Nanobody recognition of an ImmA/IrrE family metallo-endopeptidase

The site on this ImmA/IrrE family metallo-endopeptidase from Bacillales brings backbone groups, nonpolar side chains and charges of both signs close together. A binder must fit its shape while replacing the hydrogen bonds that polar groups give up on leaving water. All structures and binding outcomes here come from computation, and none has been measured.

Target sequence: MDLEVDSKLQQITSTLQARAGSRVNVILESNFPGKRIAGGKYNMGTDTITMYIDEIKRQCKMLFKSLEYFYEYFTVVFAHELGHAEDQELEGLADRMDTAEDFERKQIALRIEENAWCIAKELIPDLDSNFIHEIIEESLLYYRDQVKTETVSVPACIIP

Starting nanobody (VHH): EVQLVESGGGLVQPGGSLRLSCAASGFTLSRYPSAWFRQAPGKEREFVAESDTDGNIEYGASVVGRFTMSRDDSKNTVYLQMNSLRAEDTAVYYCAADLLPDAFGGIMYWGQGTLVTVSS

Predicted complex (target, then binder):
């Protein structure tokens, strides 16, 4: 049938889940149904990751101008969601974020994303490190900027 | 301990109305974007409505003009008033809160869903 699930995607998710020792439930869907862009989502309440395949393809095209690296990109996005699922600090950070003031909320959001990427990197040692780094930098750009706008900093050192 | 619980689903005739409720516990619903989605049998989830943290609401094209989303922050609850119901509105309706609305990926809470059946 033309709606056959891409078996390579299922192999990627199974391989990474096994590597993480994770029992998270994994669902593949075509698009995130909301109005915002999302490649994947982790549901803390049901311990479920949903990956949005067509959105991931769109992101891959935007970042790399083609789908040449789609499977690698999907692997990185899934590893990130696994990072959330396996982050032992996540529940506590989410609780703090719920009651924190604006600036602290931004700091906690950044920490949650940093934790997820730290875990994700350990799950994908086979991928090119520059490829991973570029994706992480793009992902964290917004969160890092949110923290910087509340703290004015002077460059630590510029040596002429 | 974090929960979203939908209620108010049921069987209704075409042209009828239902009001769905989604009560949050363990977190403060108004601090996050919240949304209604629905899933008809054999289909993927579909956007119905979303409220941002400022209270601005957007609707899916298939429901605009018929459905109204609202929020009662004192009850930590969002609502979906569904009018002029049609057979194609038959679905499980889910409430969701977008804890970390990230373009890359993020964290989301979903309720268990409440079934709405529009019988014709």
């Amino acid at each position: 049938m033309d709606l056959e699930v891409d078996s390579k995607l299922q192999q990627i998710t199974s391989t990474l889940q096994a590597r993480a020792g994770s029992r998270v439930n994994v669902i593949l869907e075509s698009n995130f149904p909301g109005k915002r862009i999302a490649g994947g989502k982790y549901n803390m309440g049901t311990d479920t990751i949903t990956m949005y395949i067509d959105e991931i393809k769109r992101q891959c095209k935007m970042l790399f101008k083609s789908l040449e690296y789609f499977y690698e990109y999907f692997t990185v996005v899934f590893a990130h969601e696994l990072g959330h699922a396996e982050d032992q600090e996540l529940e506590g950070l989410a609780d703090r974020m719920d009651t924190a003031e604006d600036f602290e909320r931004k700091q906690i959001a950044l920490r949650i994303e940093e934790n997820a990427w730290c875990i994700a990197k350990e799950l994908i040692p086979d991928l090119d490190s520059n490829f991973i780094h570029e994706i992480i930098e793009e992902s964290l750009l917004y969160y890092r900027d949110q923290v910087k706008t509340e703290t004015v900093s002077v460059p630590a050192c510029i040596i002429p | 301990e974090v929960q979203l619980v939908e209620s108010g689903g049921g069987l209704v005739q075409p042209g009828g109305s239902l009001r769905l409720s989604c009560a949050a516990s363990g977190f403060t619903l108004s601090r996050y974007p919240s949304a209604w989605f629905r899933q008809a049998p054999g289909k993927e989830r579909e956007f119905v409505a979303e409220s941002d943290t400022d209270g601005n609401i957007e609707y899916g094209a298939s429901v605009v003009g018929r459905f109204t989303m609202s929020r009662d922050d004192s009850k930590n609850t969002v609502y979906l008033q569904m009018n002029s119901l049609r057979a194609e509105d038959t679905a499980v309706y889910y409430c969701a809160a977008d804890l970390l609305p990230d373009a890359f990926g993020g964290i989301m809470y979903w309720g268990q869903g409440t079934l709405v059946t529009v019988s014709s």

Numbering runs sequentially along each chain, without antibody conventions. Swaps always refer to the binder, and target residues are identified as such. Each variant is built on and compared with the baseline, the best design up to that point.

1. Once R31G is in the sequence, predicted affinity is lower. In CDR1, the arginine hydrogen bonds to the backbone of target D98 and A100 and rests against target D98 and R105. Glycine keeps only a backbone hydrogen bond to target R105. The lost contacts apparently outweigh any relief from separating the like charges. The baseline stands.

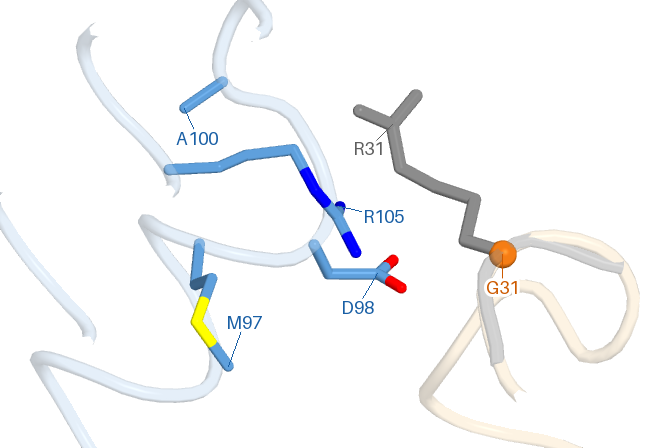
R31G near target M97, D98, A100 and R105, with the old side chain gray, the new one orange and target residues blue. Here and below, any dashes link polar atoms that lie close in one sampled model; the text follows the consensus of the predictions, so the two can differ.

2. Once D98E, G106K and Y109R are introduced into CDR3, the nanobody becomes a far weaker binder in the prediction. In the baseline, binder D98 forms salt bridges with target R36 and K41, G106 pairs with the backbone of target G40 and Y42, and Y109 leans on target M44. The variant cannot be placed reliably, so its contacts are unknown and no single swap can be blamed. It is discarded.

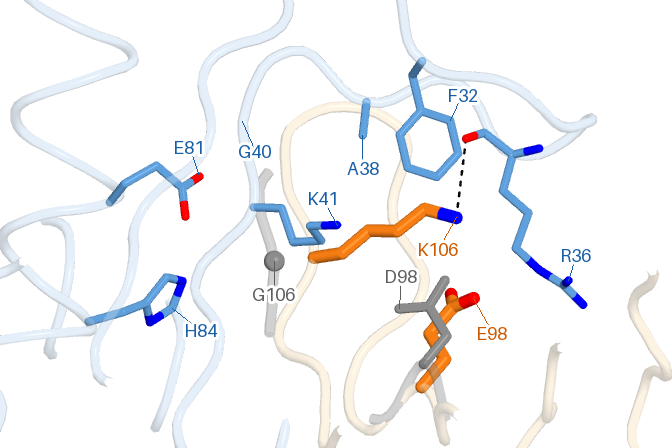
G106K and D98E with target R36, G40, K41, E81 and H84.

3. G106Y is likely a large setback for binding. The glycine backbone hydrogen bonds to target G40, Y42 and E81. Tyrosine loses these bonds and lies against target R36 instead, while some framework contacts also disappear. The inference is that this close approach to a target strand leaves little room for a side chain. Glycine stays.

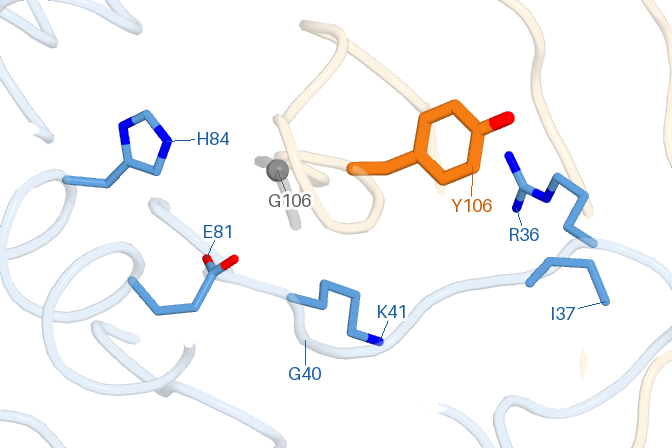
G106Y with target R36, G40, K41, E81 and H84.

4. M108T, placed in the baseline's CDR3, shifts predicted binding unfavorably. Methionine reaches target F32 and K41. Threonine keeps the K41 contact and the backbone pairing with target Y42, and adds pairing with target M44, but no longer reaches F32. Binder D98 also stops resting against target R36. A short, branched side chain may cover this surface less well, and the swap is dropped.

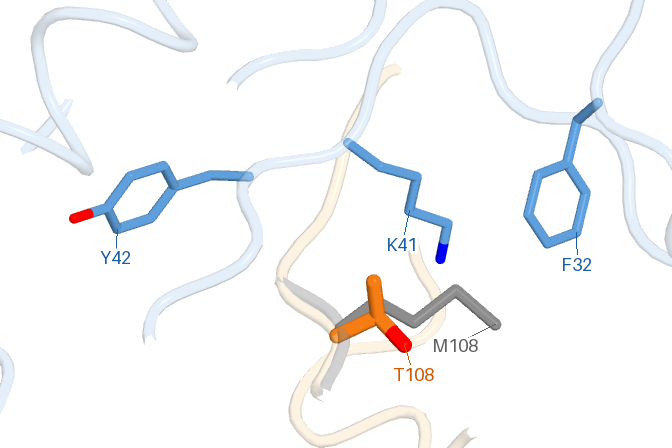
M108T with target F32, K41 and Y42.

5. With R31L, P101L and F104Y adopted together, the nanobody is expected to bind far more loosely. Leucine at 31 touches target D98 without arginine's hydrogen bonds. Leucine at 101, in CDR3, keeps proline's contact with target R36 and adds a backbone bond to target Y143. Nearby, F104 sits among target Y73, I135 and S139, whereas tyrosine moves toward target E138 and loses backbone pairing with target G39 and G40. Either end of the interface could account for the decline, and the baseline is unchanged.

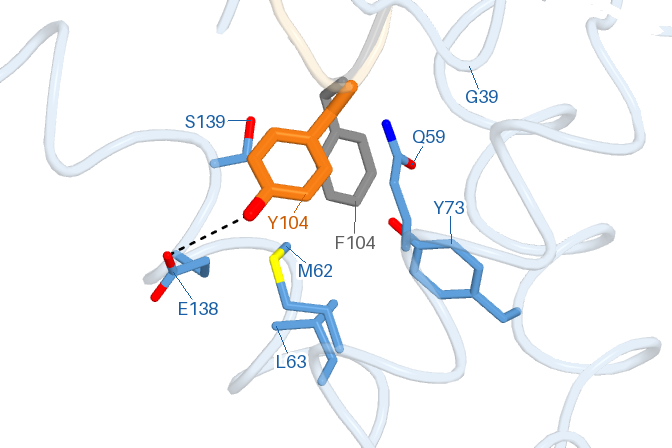
F104Y with target G39, Y73, E138 and S139.

6. For T28H, the computed binding verdict is favorable. Both threonine and histidine hydrogen bond from CDR1 to target D98 through backbone and side chain, but the histidine ring also lies against it. That added contact plausibly helps, although binder R31 stops resting on the same aspartate. This variant becomes the baseline.

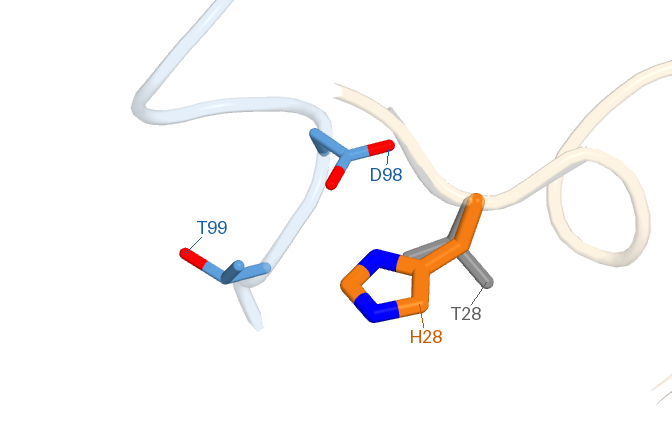
T28H with target D98 and T99.

7. Once L99I, L100K and A103R are in CDR3, modelled affinity is higher. Position 99 only grazes the target with either side chain. Lysine at 100 retains leucine's contacts with target A109, I112 and E113, adding a salt bridge to E113 and a hydrogen bond to target Y143. Arginine at 103 preserves alanine's backbone bonds to target G39 and Q59 and gains a salt bridge to target E138. Charge pairing is a reasonable explanation, though no swap is tested alone. All three carry forward.

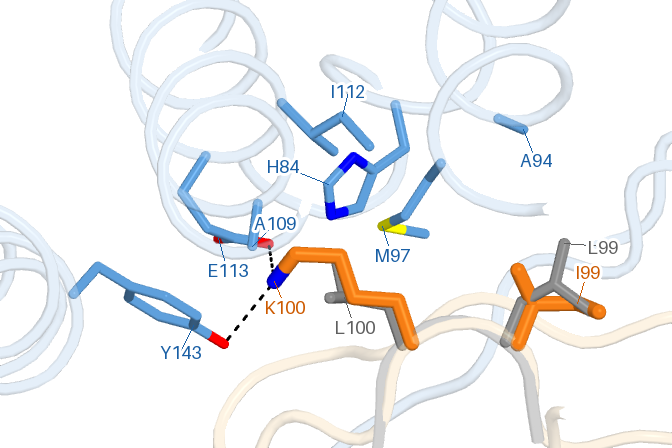
L100K and L99I with target M97, A109, I112, E113 and Y143.

8. Once D98W, F104W and Y109F are introduced, the nanobody is predicted to be a much weaker binder. Tryptophan at 98 covers target F32, R36 and K41 but cannot form aspartate's salt bridges. Tryptophan at 104 loses contact with target I135 and backbone pairing with target G39 and G40. Phenylalanine at 109 still meets target M44 and also touches target G45. Extra aromatic surface seems a poor exchange for the polar bonds, and none of the swaps is kept.

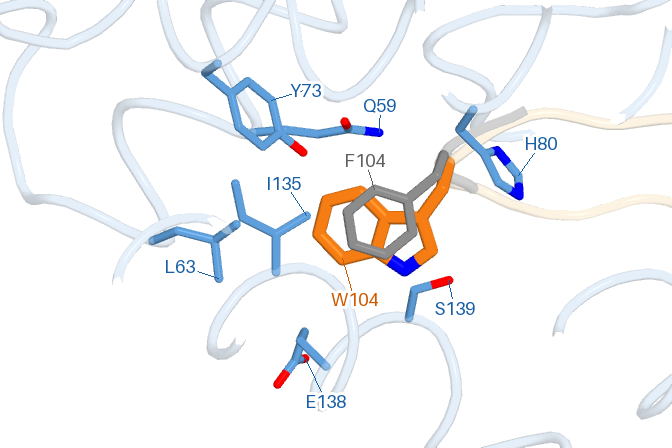
F104W with target Y73, I135, E138 and S139.

9. P101V is likely a setback for affinity. Valine touches target R36 as proline does and adds a backbone hydrogen bond to target Y143, while binder G105 loses its backbone bond to target H84. This exchange does not clearly explain the result. Proline may help by restraining the shape of CDR3, and it stays.

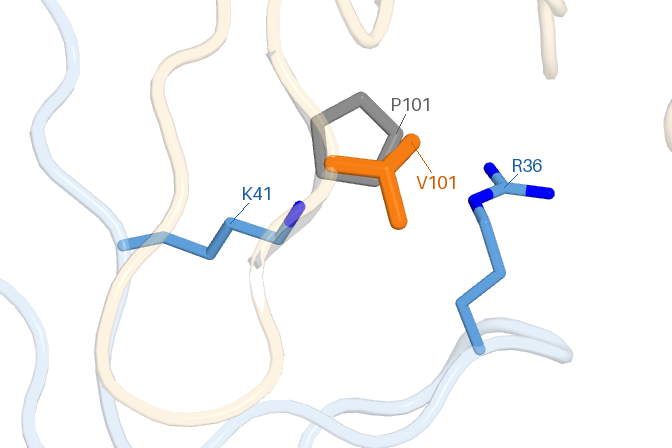
P101V with target R36 and K41.

10. E50Y, F104Y and G106S, placed in the baseline, shift computed binding sharply for the worse. In CDR2, tyrosine at 50 gives up the salt bridge to target R36 and finds no lasting partner. Tyrosine at 104 keeps the ring's neighbors but loses pairing with target G39. Serine at 106 preserves pairing with target G40 and Y42 and hydrogen bonds to target R36. The missing salt bridge or crowding in CDR3 could be responsible. The set is discarded.

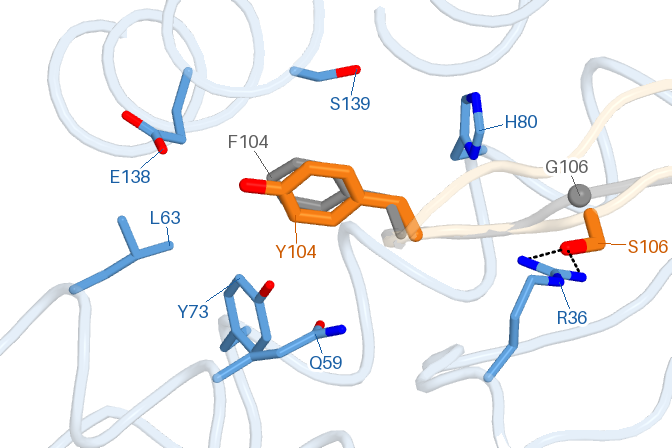
F104Y and G106S with target R36, Y73, E138 and S139.

11. With D102G, R103G and F104W adopted in CDR3, the model has the nanobody binding far more loosely. Glycine at 102 forfeits aspartate's hydrogen bond to target Y143, and glycine at 103 forfeits the salt bridge to target E138. Tryptophan reaches further, to target L63 and V77, but loses pairing with target G39 and G40. Adjacent glycines may also make the loop costlier to order. The baseline holds.

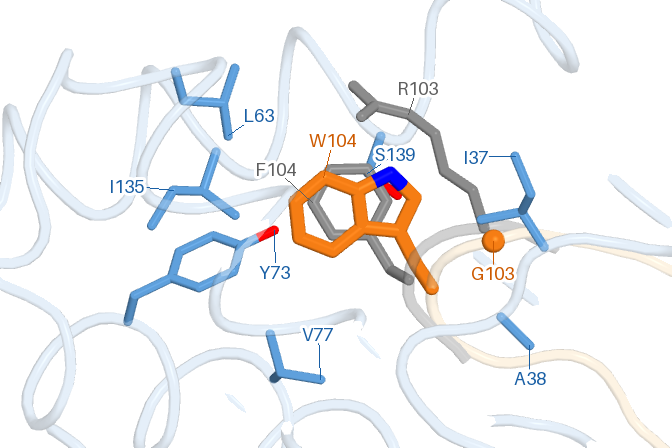
F104W and R103G with target L63, Y73, V77, I135 and S139.

12. For R31W, R103Y and F104S, the predicted verdict is strongly unfavorable. The swaps remove the arginine that bonds to the backbone of target D98 and A100, the arginine paired with target E138, and the ring seated among target Y73, I135 and S139. No trustworthy arrangement of the complex emerges, so what the replacements do is unknown. None carries forward.

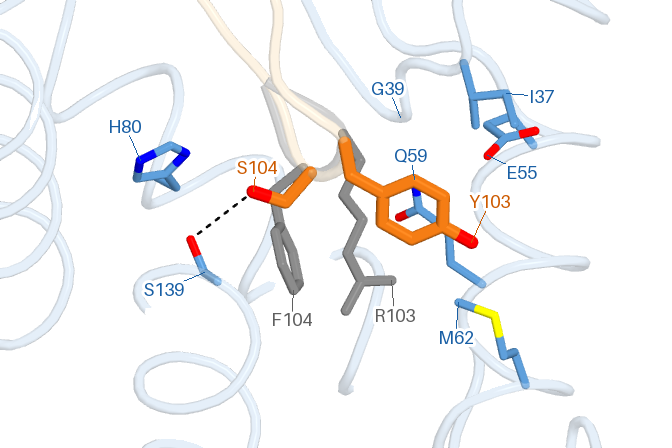
R103Y and F104S with target G39, Q59, H80 and S139.

13. Once G26S, D102Q and Y109S are in the sequence, expected affinity is far lower. Position 26 in CDR1 only brushes target D95 either way. Glutamine at 102 replaces a like-charge approach to target E113 with hydrogen bonds to target E113 and S139, but loses the bond to target Y143. Serine at 109 gives up tyrosine's contact with target M44. These losses may contribute, but the contacts do not readily explain so large a fall. The variant is set aside.

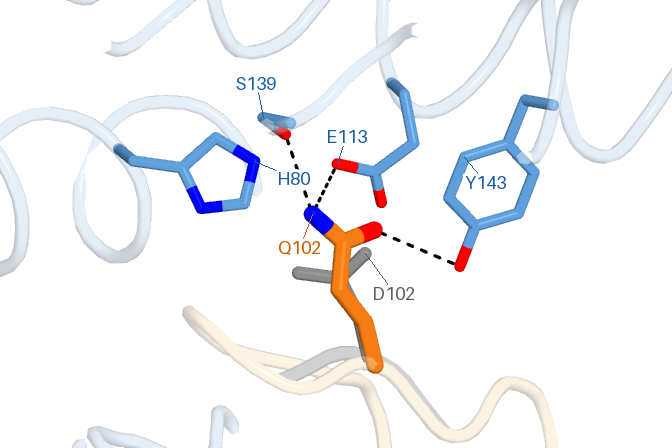
D102Q with target H80, E113, S139 and Y143.

14. Once H28L is introduced, the nanobody becomes a weaker binder in the model. Leucine still rests against target D98 and keeps the backbone hydrogen bond, but its side chain cannot donate one. Since both histidine and threonine can, polarity seems to matter here beyond simple surface contact. Histidine remains in the baseline.

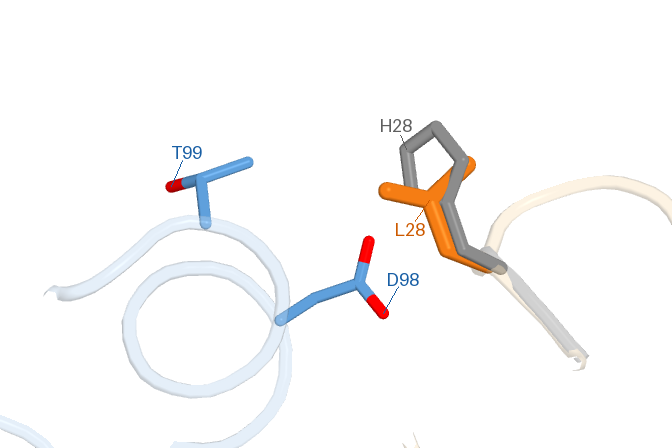
H28L with target D98 and T99.

15. H28T, D98E and M108E together are likely an improvement in binding. Threonine retains the hydrogen bonds to target D98. Glutamate at 98 keeps the salt bridge to target K41 and still touches target R36, though without that salt bridge. Glutamate at 108 trades target F32 for target N43, retaining the K41 contact and backbone pairing, while framework F37 picks up F32. Added negative charge may suit this basic patch. Histidine beat threonine in isolation, so the gain plausibly lies in the CDR3 swaps, which are not separated. This variant becomes the baseline.

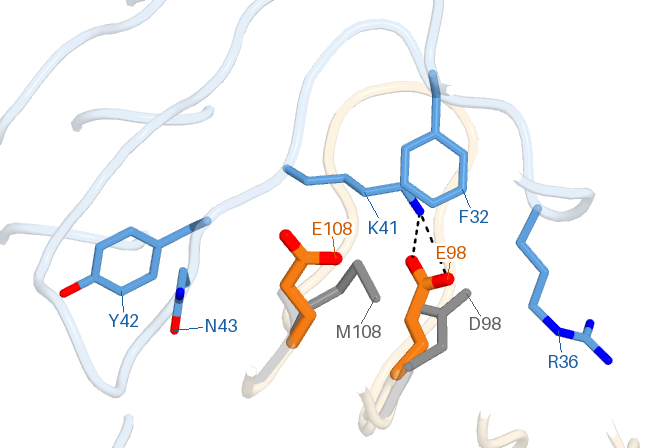
M108E and D98E with target F32, R36, K41, Y42 and N43.

16. R31G, D102G and I107L, placed in the baseline, shift predicted binding unfavorably. The glycines lose hydrogen bonds to the backbone of target D98 and A100 and to target Y143, respectively. Leucine at 107, in CDR3, keeps isoleucine's contacts with target M44, H84 and L90 and adds target Y42 and I112. R31G was already harmful alone, so leucine's own effect remains open. The baseline is retained.

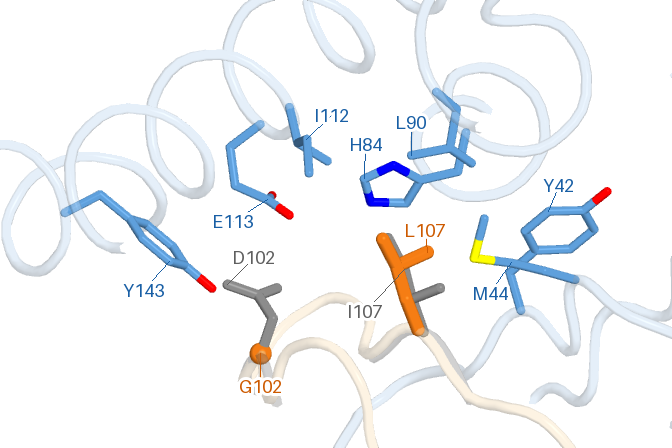
I107L and D102G with target Y42, M44, H84, L90, I112 and Y143.

The best design overall is variant 15, which differs from the start by D98E, L99I, L100K, A103R and M108E. Its predicted binding is far better than the starting nanobody's, and its interface is modelled with confidence.

Final sequence: EVQLVESGGGLVQPGGSLRLSCAASGFTLSRYPSAWFRQAPGKEREFVAESDTDGNIEYGASVVGRFTMSRDDSKNTVYLQMNSLRAEDTAVYYCAAEIKPDRFGGIEYWGQGTLVTVSS

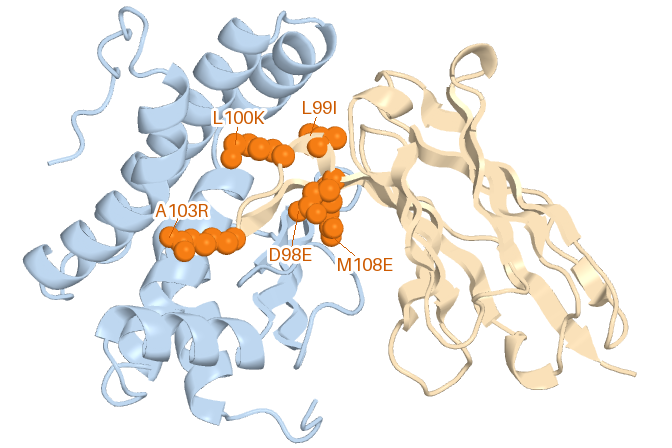
The whole final complex, with the target pale blue, the binder pale orange and side chains that differ from the start as orange spheres.

The predictions favor a CDR3 that pairs its backbone with target G39, G40, Y42 and M44. They favor glycine at binder 106, proline at 101 and phenylalanine at 104, beside target Y73 and I135. Every variant replacing that phenylalanine fares far worse, though always with other swaps present. Nonpolar contact from binder I107 and Y109 covers target M44.

Around this core, the favored designs match charges: lysine at binder 100 for target E113, arginine at 103 for target E138, and acidic residues at 50, 98 and 108 near target R36 and K41. This evidence comes from combined swaps. In CDR1, the predictions favor arginine at 31 and a hydrogen bond donor at 28, both facing target D98. They argue against bulk at 106, a short branched residue at 108, and trading hydrogen bonds or salt bridges for nonpolar surface alone.